The target is a phosphoesterase from a Bacillota bacterium.

Target sequence: MKVIMVSDSHGSFGVLQKIVAKETPFDLLIHLGDGIEEILRLKLMKDFNLDAVAGNNDPRDYFPDHLIMKFGAYRCFMTHGQLYEVDDGLDQLVAAAKREKAAIAFYGHTHEYSDQLYKGVRVINPGTICSYLNKCPSYLTIAIENRELLIKRVDLKEL

Starting minibinder sequence: MDERYKNVKGATESQLRRVVEFLLKKYKADFELIAAKRVGPLTLIGARADAESGDRYIVLILKGDEIRSNFPVDDF

Computed backbone of the complex, before any changes:
């Protein structure tokens, strides 16, 4: 199973097109919020499976505020992050992930890639795909095989 | 069947009628519906339109029979 995870597209429709073209075939694209309209535009044009969470710049009732999914052996919590004040630290995000018994939490909002263990939860941000918001735009590929996870950052400057 | 509905299989007749009425009222254009898809609770509809604004393509996002968002796009 191959999953593509992007966040904070902020109008970067052309970048979303390039990611989908490059990574095809894949089983699921997850958008962590802030750019729901451009990914919905792309879904209308291309055949792929899409899940998303709502960001602070998205309509609240299109997609949920979080997702719980099992990737291989790992229960994962996915959210945009604004509701857990991730600008001020990871305590609220990790508390929410622990309440859902998630070993891994994915978030966005800060526009910065991160992958760290924080209070017993692996906390990962794919970064923004918008080059105007970060000089090092990126997204994630997630390979799930034999219950194991391989999470890789793809640097958009090196495509 | 109306030519404007002919090639859109991802939307209900009720949704299509709402979109037709909305496009005529807001964009004051004759148009053709060219795509529809579902994502969760949403129905996505694409239209090619000869709008007074000069816009040629409109994307509409529906939840049930309610049009929640609409915006022009340059390419489809």
């Amino acid at each position: 199973m191959k999953v593509i995870m992007v966040s904070d597209s902020h109008g970067s429709f052309g970048v979303l097109q390039k990611i989908v073209a490059k990574e095809t075939p894949f089983d699921l694209l997850i958008h962590l919020g802030d750019g729901i309209e451009e990914i919905l535009r792309l879904k209308l044009m291309k055949d792929f499976n899409l899940d998303a969470v709502a960001g602070n710049n998205d309509p609240r009732d299109y997609f949920p505020d979080h997702l719980i999914m099992k990737f291989g052996a790992y229960r994962c919590f996915m959210t945009h992050g604004q509701l857990y004040e991730v600008d001020d630290g990871l305590d609220q995000l990790v508390a929410a992930a622990k309440r859902e018994k998630a070993a891994i939490a994915f978030y966005g909002h800060t526009h910065e890639y991160s992958d760290q263990l924080y209070k017993g939860v692996r906390v990962i941000n794919p970064g923004t795909i918008c080059s105007y918001l970060n000089k090092c735009p990126s997204y994630l590929t997630i390979a799930i095989e034999n219950r194991e996870l391989l999470i890789k950052r793809v640097d958009l400057k090196e495509l | 069947m109306d030519e404007r509905y002919k090639n859109v299989k991802g939307a209900t007749e009720s949704q299509l009628r709402r979109v037709v009425e909305f496009l005529l009222k807001k964009y004051k254009a004759d148009f053709e519906l060219i795509a529809a898809k579902r994502v969760g609770p949403l129905t996505l509809i694409g239209a090619r339109a000869d709008a007074e604004s000069g816009d040629r393509y409109i994307v509409l996002i529906l939840k049930g029979d309610e049009i929640r968002s609409n915006f022009p796009v340059d390419d489809f």

All complexes here are modeled, and every binding outcome is a prediction drawn from them, not a measurement.

## Variant 1: isoleucine 45 to glutamate

Binder Ile45, on strand 2, only grazes target Leu44. Replacing it with glutamate is strongly disfavored by the calculation, and the starting design remains the running best. No reliable pose emerges. So faint a contact hardly explains the loss; the charge may instead disturb the binder's own fold.

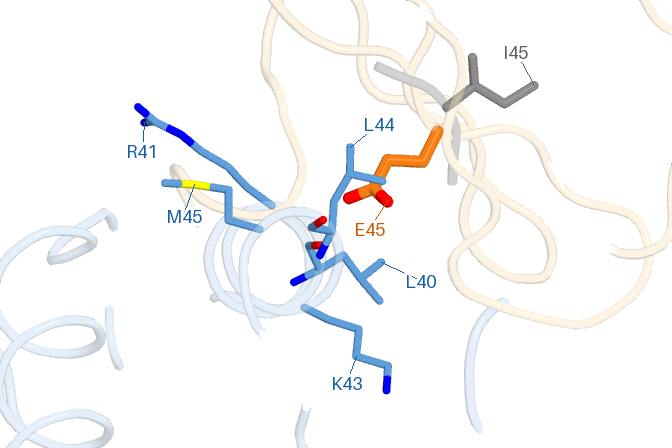
Isoleucine 45 (gray) to glutamate (orange), overlaid on the earlier pose, with target residues including Leu44 and Met45 in blue. Throughout, dashed lines are the polar contacts of just the one model drawn; the text counts only contacts that most of the models share.

## Variant 2: phenylalanine 76 to leucine

Phe76, in the binder's terminal loop, rests against target Leu44. The calculation favors leucine here, and this variant becomes the running best. Leu76 reaches both Leu44 and Met45 of the target. Binder Asp74 gains a salt bridge to target Arg41, while binder Leu42 loses touch with target Leu40. The smaller side chain may let the tail settle more closely along the target helix.

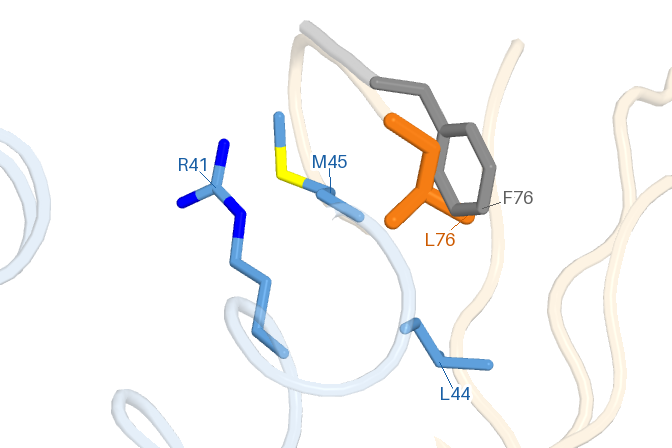
Phenylalanine 76 to leucine, beside target Arg41, Leu44 and Met45.

## Variant 3: alanine 35 to lysine

On strand 1, binder Ala35 makes only marginal contact with target Leu44. Lysine is neither favored nor disfavored, so the running best keeps alanine. The longer side chain does lie against target Leu44, but that contact brings no evident gain in this design.

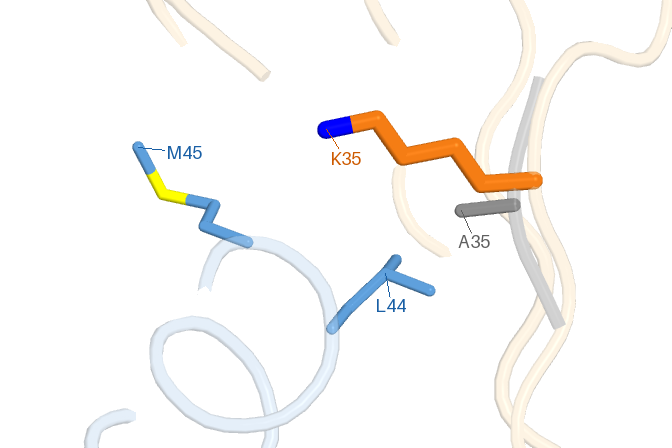
Alanine 35 to lysine, near target Leu44 and Met45.

## Variant 4: valine 59 to phenylalanine

Binder Val59, on strand 3, touches target Leu44. Phenylalanine is favored by the calculation and joins Leu76 in the running best. The ring spans target Leu40, Arg41 and Leu44, and binder Ile61 picks up target Glu37, although some contacts with target Leu50 and Phe63 lapse. Fuller coverage of the helix's nonpolar face probably outweighs those losses.

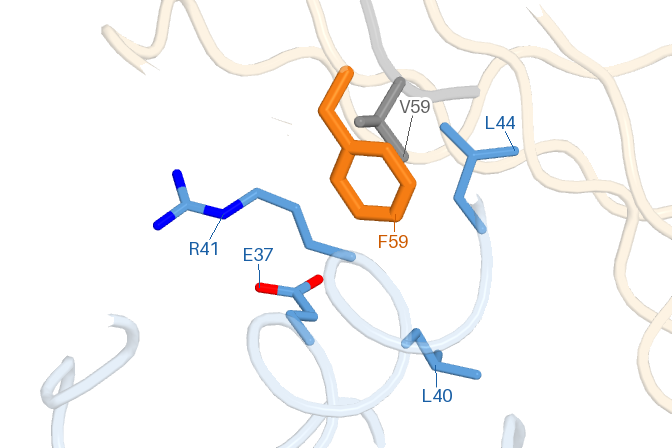
Valine 59 to phenylalanine, with target Glu37, Leu40, Arg41 and Leu44.

## Variant 5: phenylalanine 59 to aspartate

Aspartate replaces the binder ring that covers target Leu40, Arg41 and Leu44. The calculation disfavors this heavily, and Phe59 stays. Asp59 forms a salt bridge with target Arg41 and still meets Leu44, but no longer reaches Leu40. The ion pair apparently cannot repay the lost packing and the cost of stripping water from a carboxylate beside leucines.

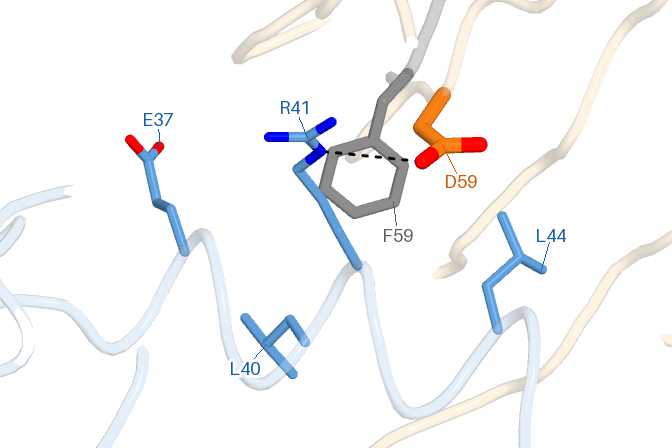
Phenylalanine 59 to aspartate, facing target Leu40, Arg41 and Leu44.

## Variant 6: leucine 42 to tryptophan

Binder Leu42, on strand 2, sits against target Leu40 and Tyr62. Tryptophan is disfavored relative to the running best. It keeps only the Tyr62 contact, and nearby binder Val39 also parts from target Leu40. The bulky indole probably fits this spot less well and shifts its neighbors.

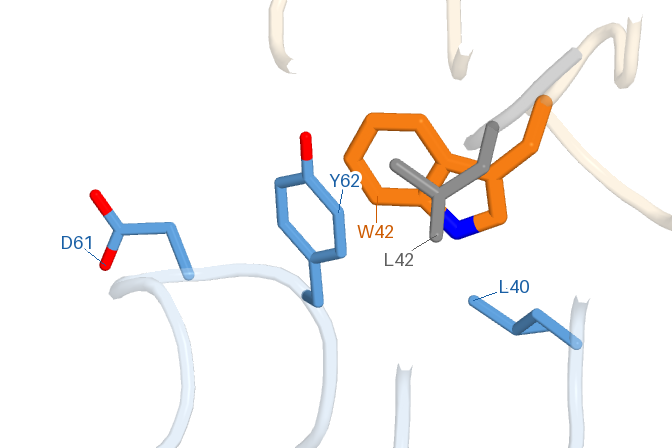
Leucine 42 to tryptophan, with target Leu40, Asp61 and Tyr62.

## Variant 7: arginine 68 to methionine

From strand 4, binder Arg68 forms a salt bridge with target Asp61 and leans on Tyr62. The calculation disfavors methionine in its place. Met68 retains the tyrosine contact but cannot pair with the aspartate. Binder Lys63 also loses its salt bridge to Asp61, and binder Ser69 its hydrogen bond to target Glu37, suggesting that arginine supports a wider polar network.

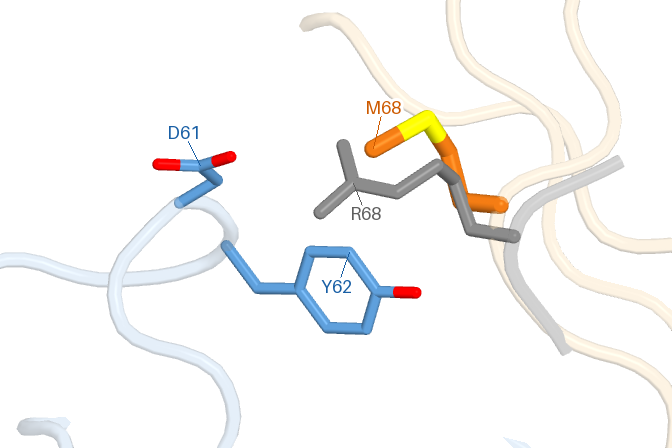
Arginine 68 to methionine, beside target Asp61 and Tyr62.

## Variant 8: arginine 68 to leucine

The running best still has Arg68 against target Asp61 and Tyr62, and leucine now replaces it. This variant is also disfavored. Leu68 touches only Tyr62, binder Lys63 loses both its links to Asp61, and the hydrogen bond from binder Ser69 disappears again. Together, the two replacements suggest that nonpolar packing cannot stand in for the positive charge.

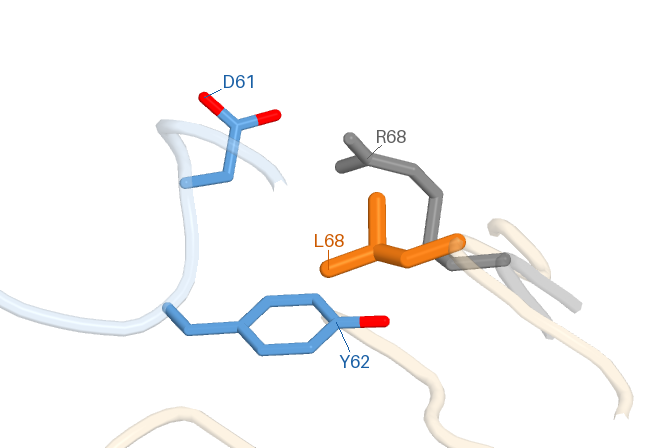
Arginine 68 to leucine, beside target Asp61 and Tyr62.

## Variant 9: valine 73 to aspartate

Binder Val73, on strand 4, lies against target Arg41. Aspartate is disfavored by the calculation, so valine is retained. Both Asp73 and binder Asp75 make new salt bridges with Arg41, so the contacts alone do not explain the result. Lost packing, crowded negative charges or aspartate's poor fit to a strand could each contribute.

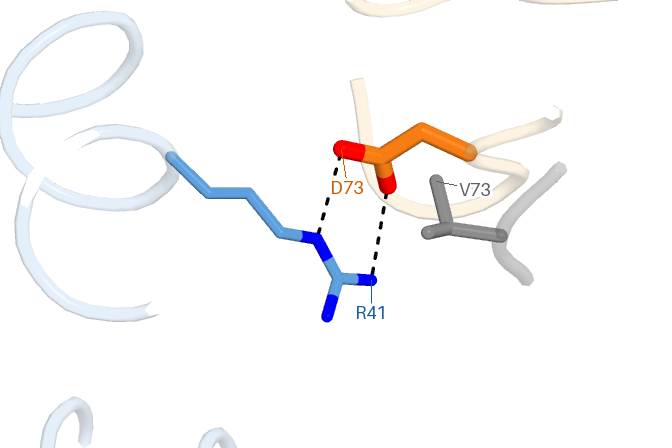
Valine 73 to aspartate, next to target Arg41.

## Variant 10: isoleucine 61 to phenylalanine

On strand 3, binder Ile61 contacts Glu37 in the target helix and Tyr62 in a target loop. The calculation disfavors phenylalanine here. The ring keeps Glu37 but trades Tyr62 for target Leu40, while binder Pro41 comes against Tyr62. Isoleucine's compact, branched shape seems better suited to the space between helix and loop.

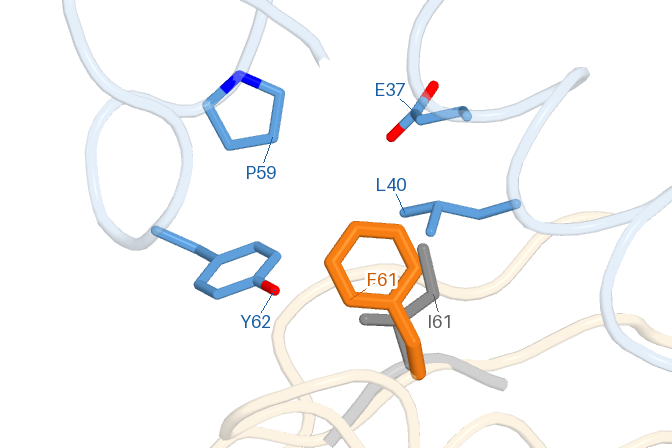
Isoleucine 61 to phenylalanine, among target Glu37, Leu40, Pro59 and Tyr62.

## Variant 11: leucine 44 to tryptophan

The binder's own Leu44, on strand 2, meets the target's Leu40 and Leu44. Tryptophan is disfavored by a wide margin. The variant cannot be placed on the target with confidence, so its contacts are unknown. A plausible reading is that this cluster of leucines has no room for an indole.

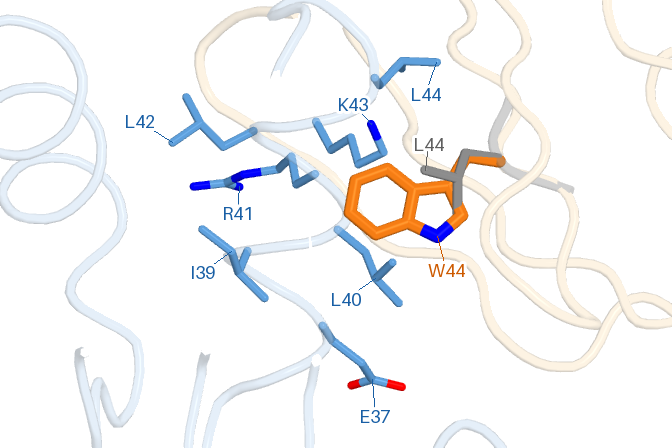
Binder leucine 44 to tryptophan, overlaid on the earlier pose near target Leu40, Lys43 and Leu44.

## Variant 12: phenylalanine 59 to lysine

Lysine takes the place of binder Phe59, which lies over target Leu40, Arg41 and Leu44. The calculation strongly disfavors the replacement and yields no trustworthy complex. In the earlier pose, the amino group would sit near two leucines and a positive arginine, probably incurring both desolvation and repulsion.

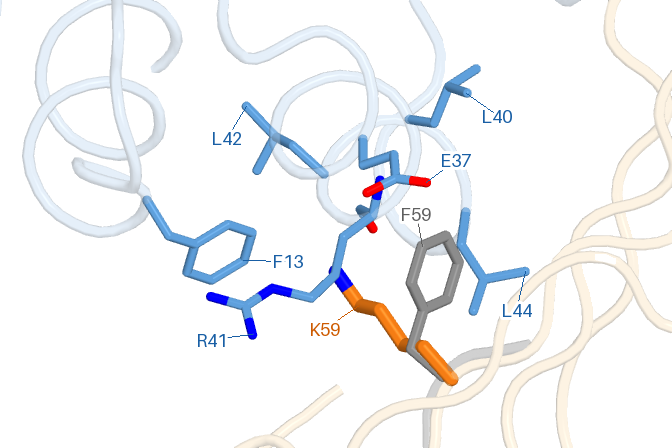
Phenylalanine 59 to lysine, overlaid on the earlier pose with target Leu40, Arg41 and Leu44.

## Variant 13: phenylalanine 59 to methionine

The same binder ring, in contact with target Leu40, Arg41 and Leu44, now becomes methionine. The calculation has no clear preference, and the running best keeps Phe59. Met59 reaches all the same target residues, which suggests that this position needs nonpolar reach more than aromaticity.

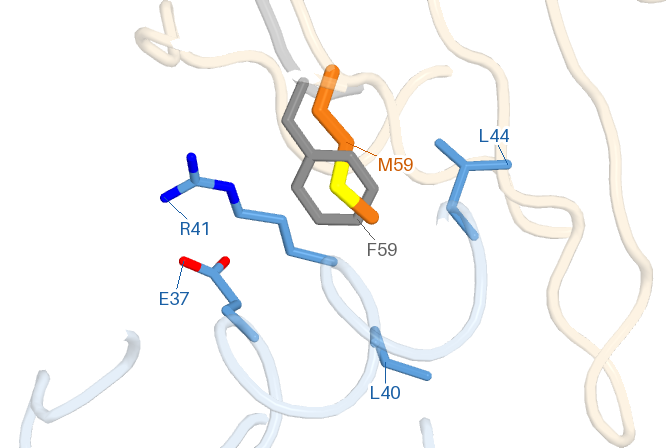
Phenylalanine 59 to methionine, with target Glu37, Leu40, Arg41 and Leu44.

## Variant 14: isoleucine 61 to asparagine

Binder Ile61, between target Glu37 and Tyr62, is replaced by asparagine. This variant is sharply disfavored, with no dependable pose to inspect. A small polar amide probably supplies too little packing and supports the strand poorly. Taken with the phenylalanine variant, this implies that both shape and hydrophobicity matter here.

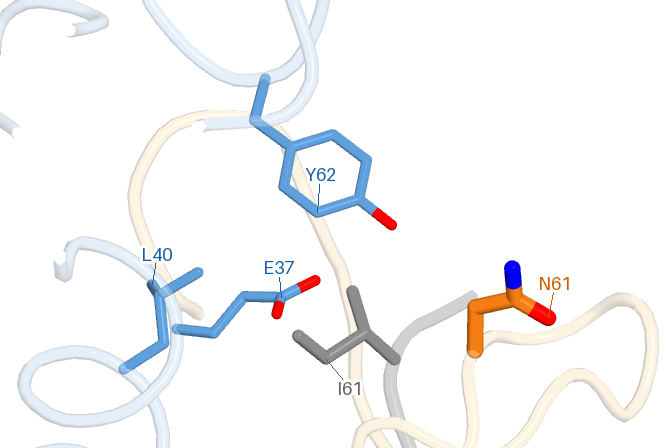
Isoleucine 61 to asparagine, overlaid on the earlier pose with target Glu37, Leu40 and Tyr62.

## Variant 15: leucine 76 to isoleucine

In the running best, binder Leu76 just brushes target Phe13, Leu44 and Met45. Isoleucine comes out about level in the calculation and is not carried forward. It settles against target Leu44 and Met45, so the chain end appears to tolerate either branching pattern.

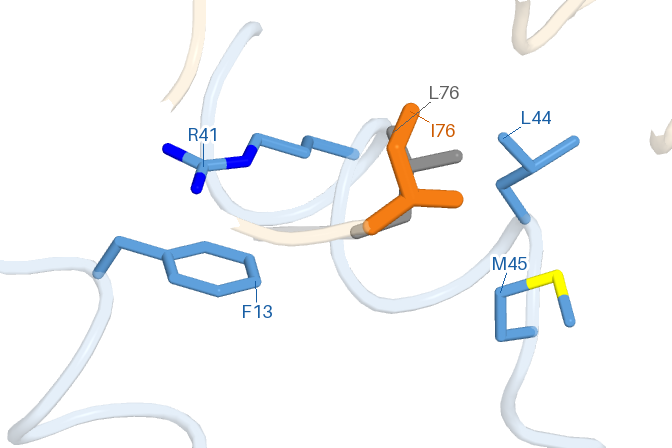
Leucine 76 to isoleucine, near target Phe13, Arg41, Leu44 and Met45.

## Variant 16: phenylalanine 59 to arginine

Arginine replaces binder Phe59 opposite target Leu40, Arg41 and Leu44. It is heavily disfavored by the calculation, and the binder's placement becomes uncertain. Aspartate, lysine and arginine all fare badly here, so the likely common cause is a charge of either sign on a largely nonpolar patch.

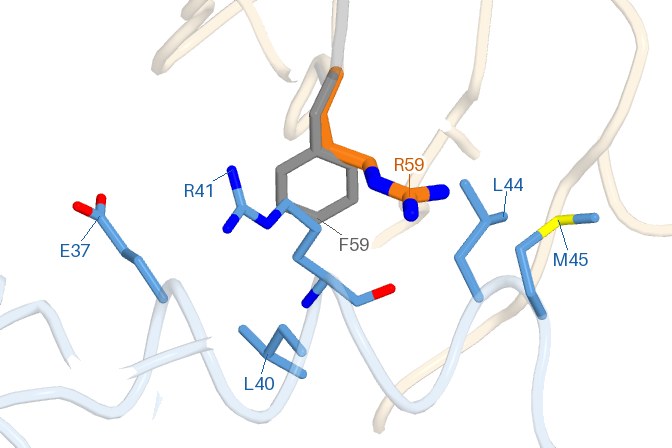
Phenylalanine 59 to arginine, overlaid on the earlier pose with target Leu40, Arg41 and Leu44.

## Variant 17: alanine 35 to lysine

Binder Ala35 now rests on target Leu44, and lysine is introduced with Phe59 present. The calculation favors this variant, making it the running best. Lys35 keeps the Leu44 contact, binder Val39 regains target Phe63, and binder Lys37 no longer sits close to the like-charged target Lys43. That close approach arose with Phe59, so relieving it may explain why a replacement that is neutral in variant 3 helps here.

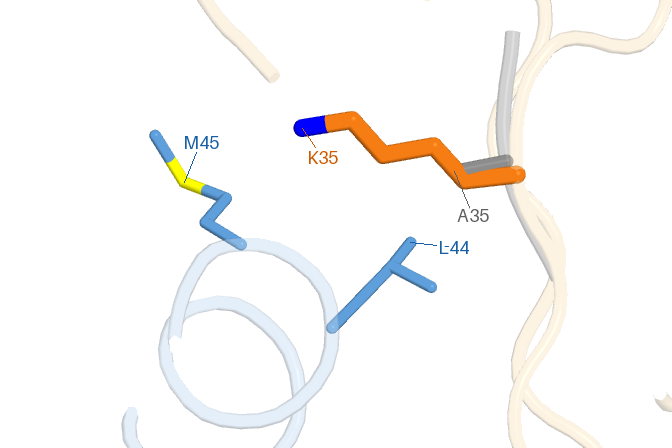
Alanine 35 to lysine, shown with target Leu44 and Met45.

## Variant 18: lysine 63 to proline

Binder Lys63, on strand 3, forms a salt bridge with target Asp61 and a hydrogen bond to its backbone. Proline is strongly disfavored, leaving the running best unchanged. No convincing complex results. Proline lacks both the charge and any hydrogen bond donor, and it may also distort the strand; this variant cannot separate those effects.

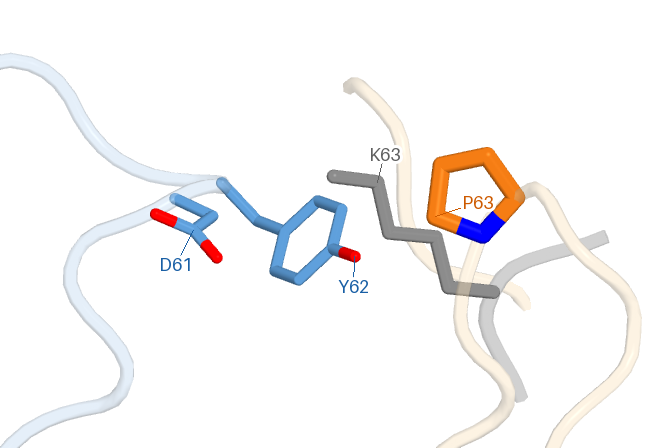
Lysine 63 to proline, with target Asp61 and Tyr62.

## The overall best and what the target wants

The best design is variant 17, which combines phenylalanine 76 to leucine, valine 59 to phenylalanine and alanine 35 to lysine. The calculation strongly favors it over the start and predicts its interface with confidence.

Final sequence: MDERYKNVKGATESQLRRVVEFLLKKYKADFELIKAKRVGPLTLIGARADAESGDRYIFLILKGDEIRSNFPVDDL

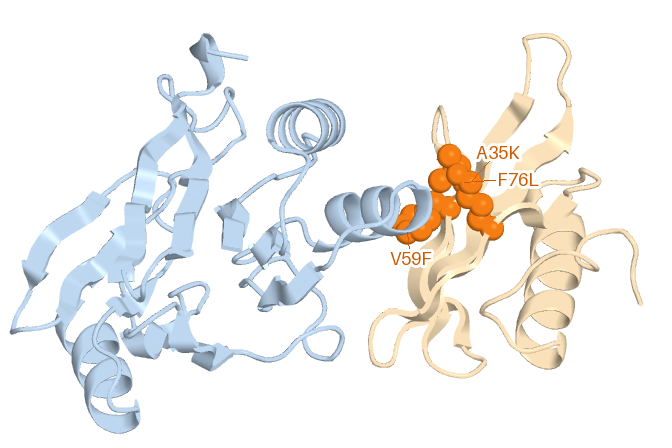
The final complex, with the target in pale blue, the binder in pale orange and the replaced side chains as orange spheres.

The predictions favor a well-fitted nonpolar surface over target Leu40 and Leu44. Binder position 59 does best with a large hydrophobic side chain, phenylalanine or methionine. Around it, leucines at 42 and 44 and isoleucine at 61 are preferred to bulkier aromatics. At position 76, leucine or isoleucine suits the area near target Met45, and at 73 valine is preferred to aspartate against target Arg41.

At the edges, the predictions favor keeping binder Lys63 and Arg68 paired with target Asp61, and lysine at 35 once Phe59 is present. The modeled interface also pairs binder Lys37 with target Asp47, binder Ser69 with target Glu37, and binder Asp74 with target Arg41, while binder Val39 covers target Leu40, Lys43 and Phe63. No variant tests those binder positions directly.

The replacements to avoid, by these predictions, are a charge at binder position 59, glutamate at 45, tryptophan at 42 or 44, asparagine or phenylalanine at 61, proline at 63, and nonpolar substitutes for Arg68. Neither variant that trades packing on target Arg41 for a salt bridge is favored, so the calculation points to a hydrophobic center with charged partners kept around its rim.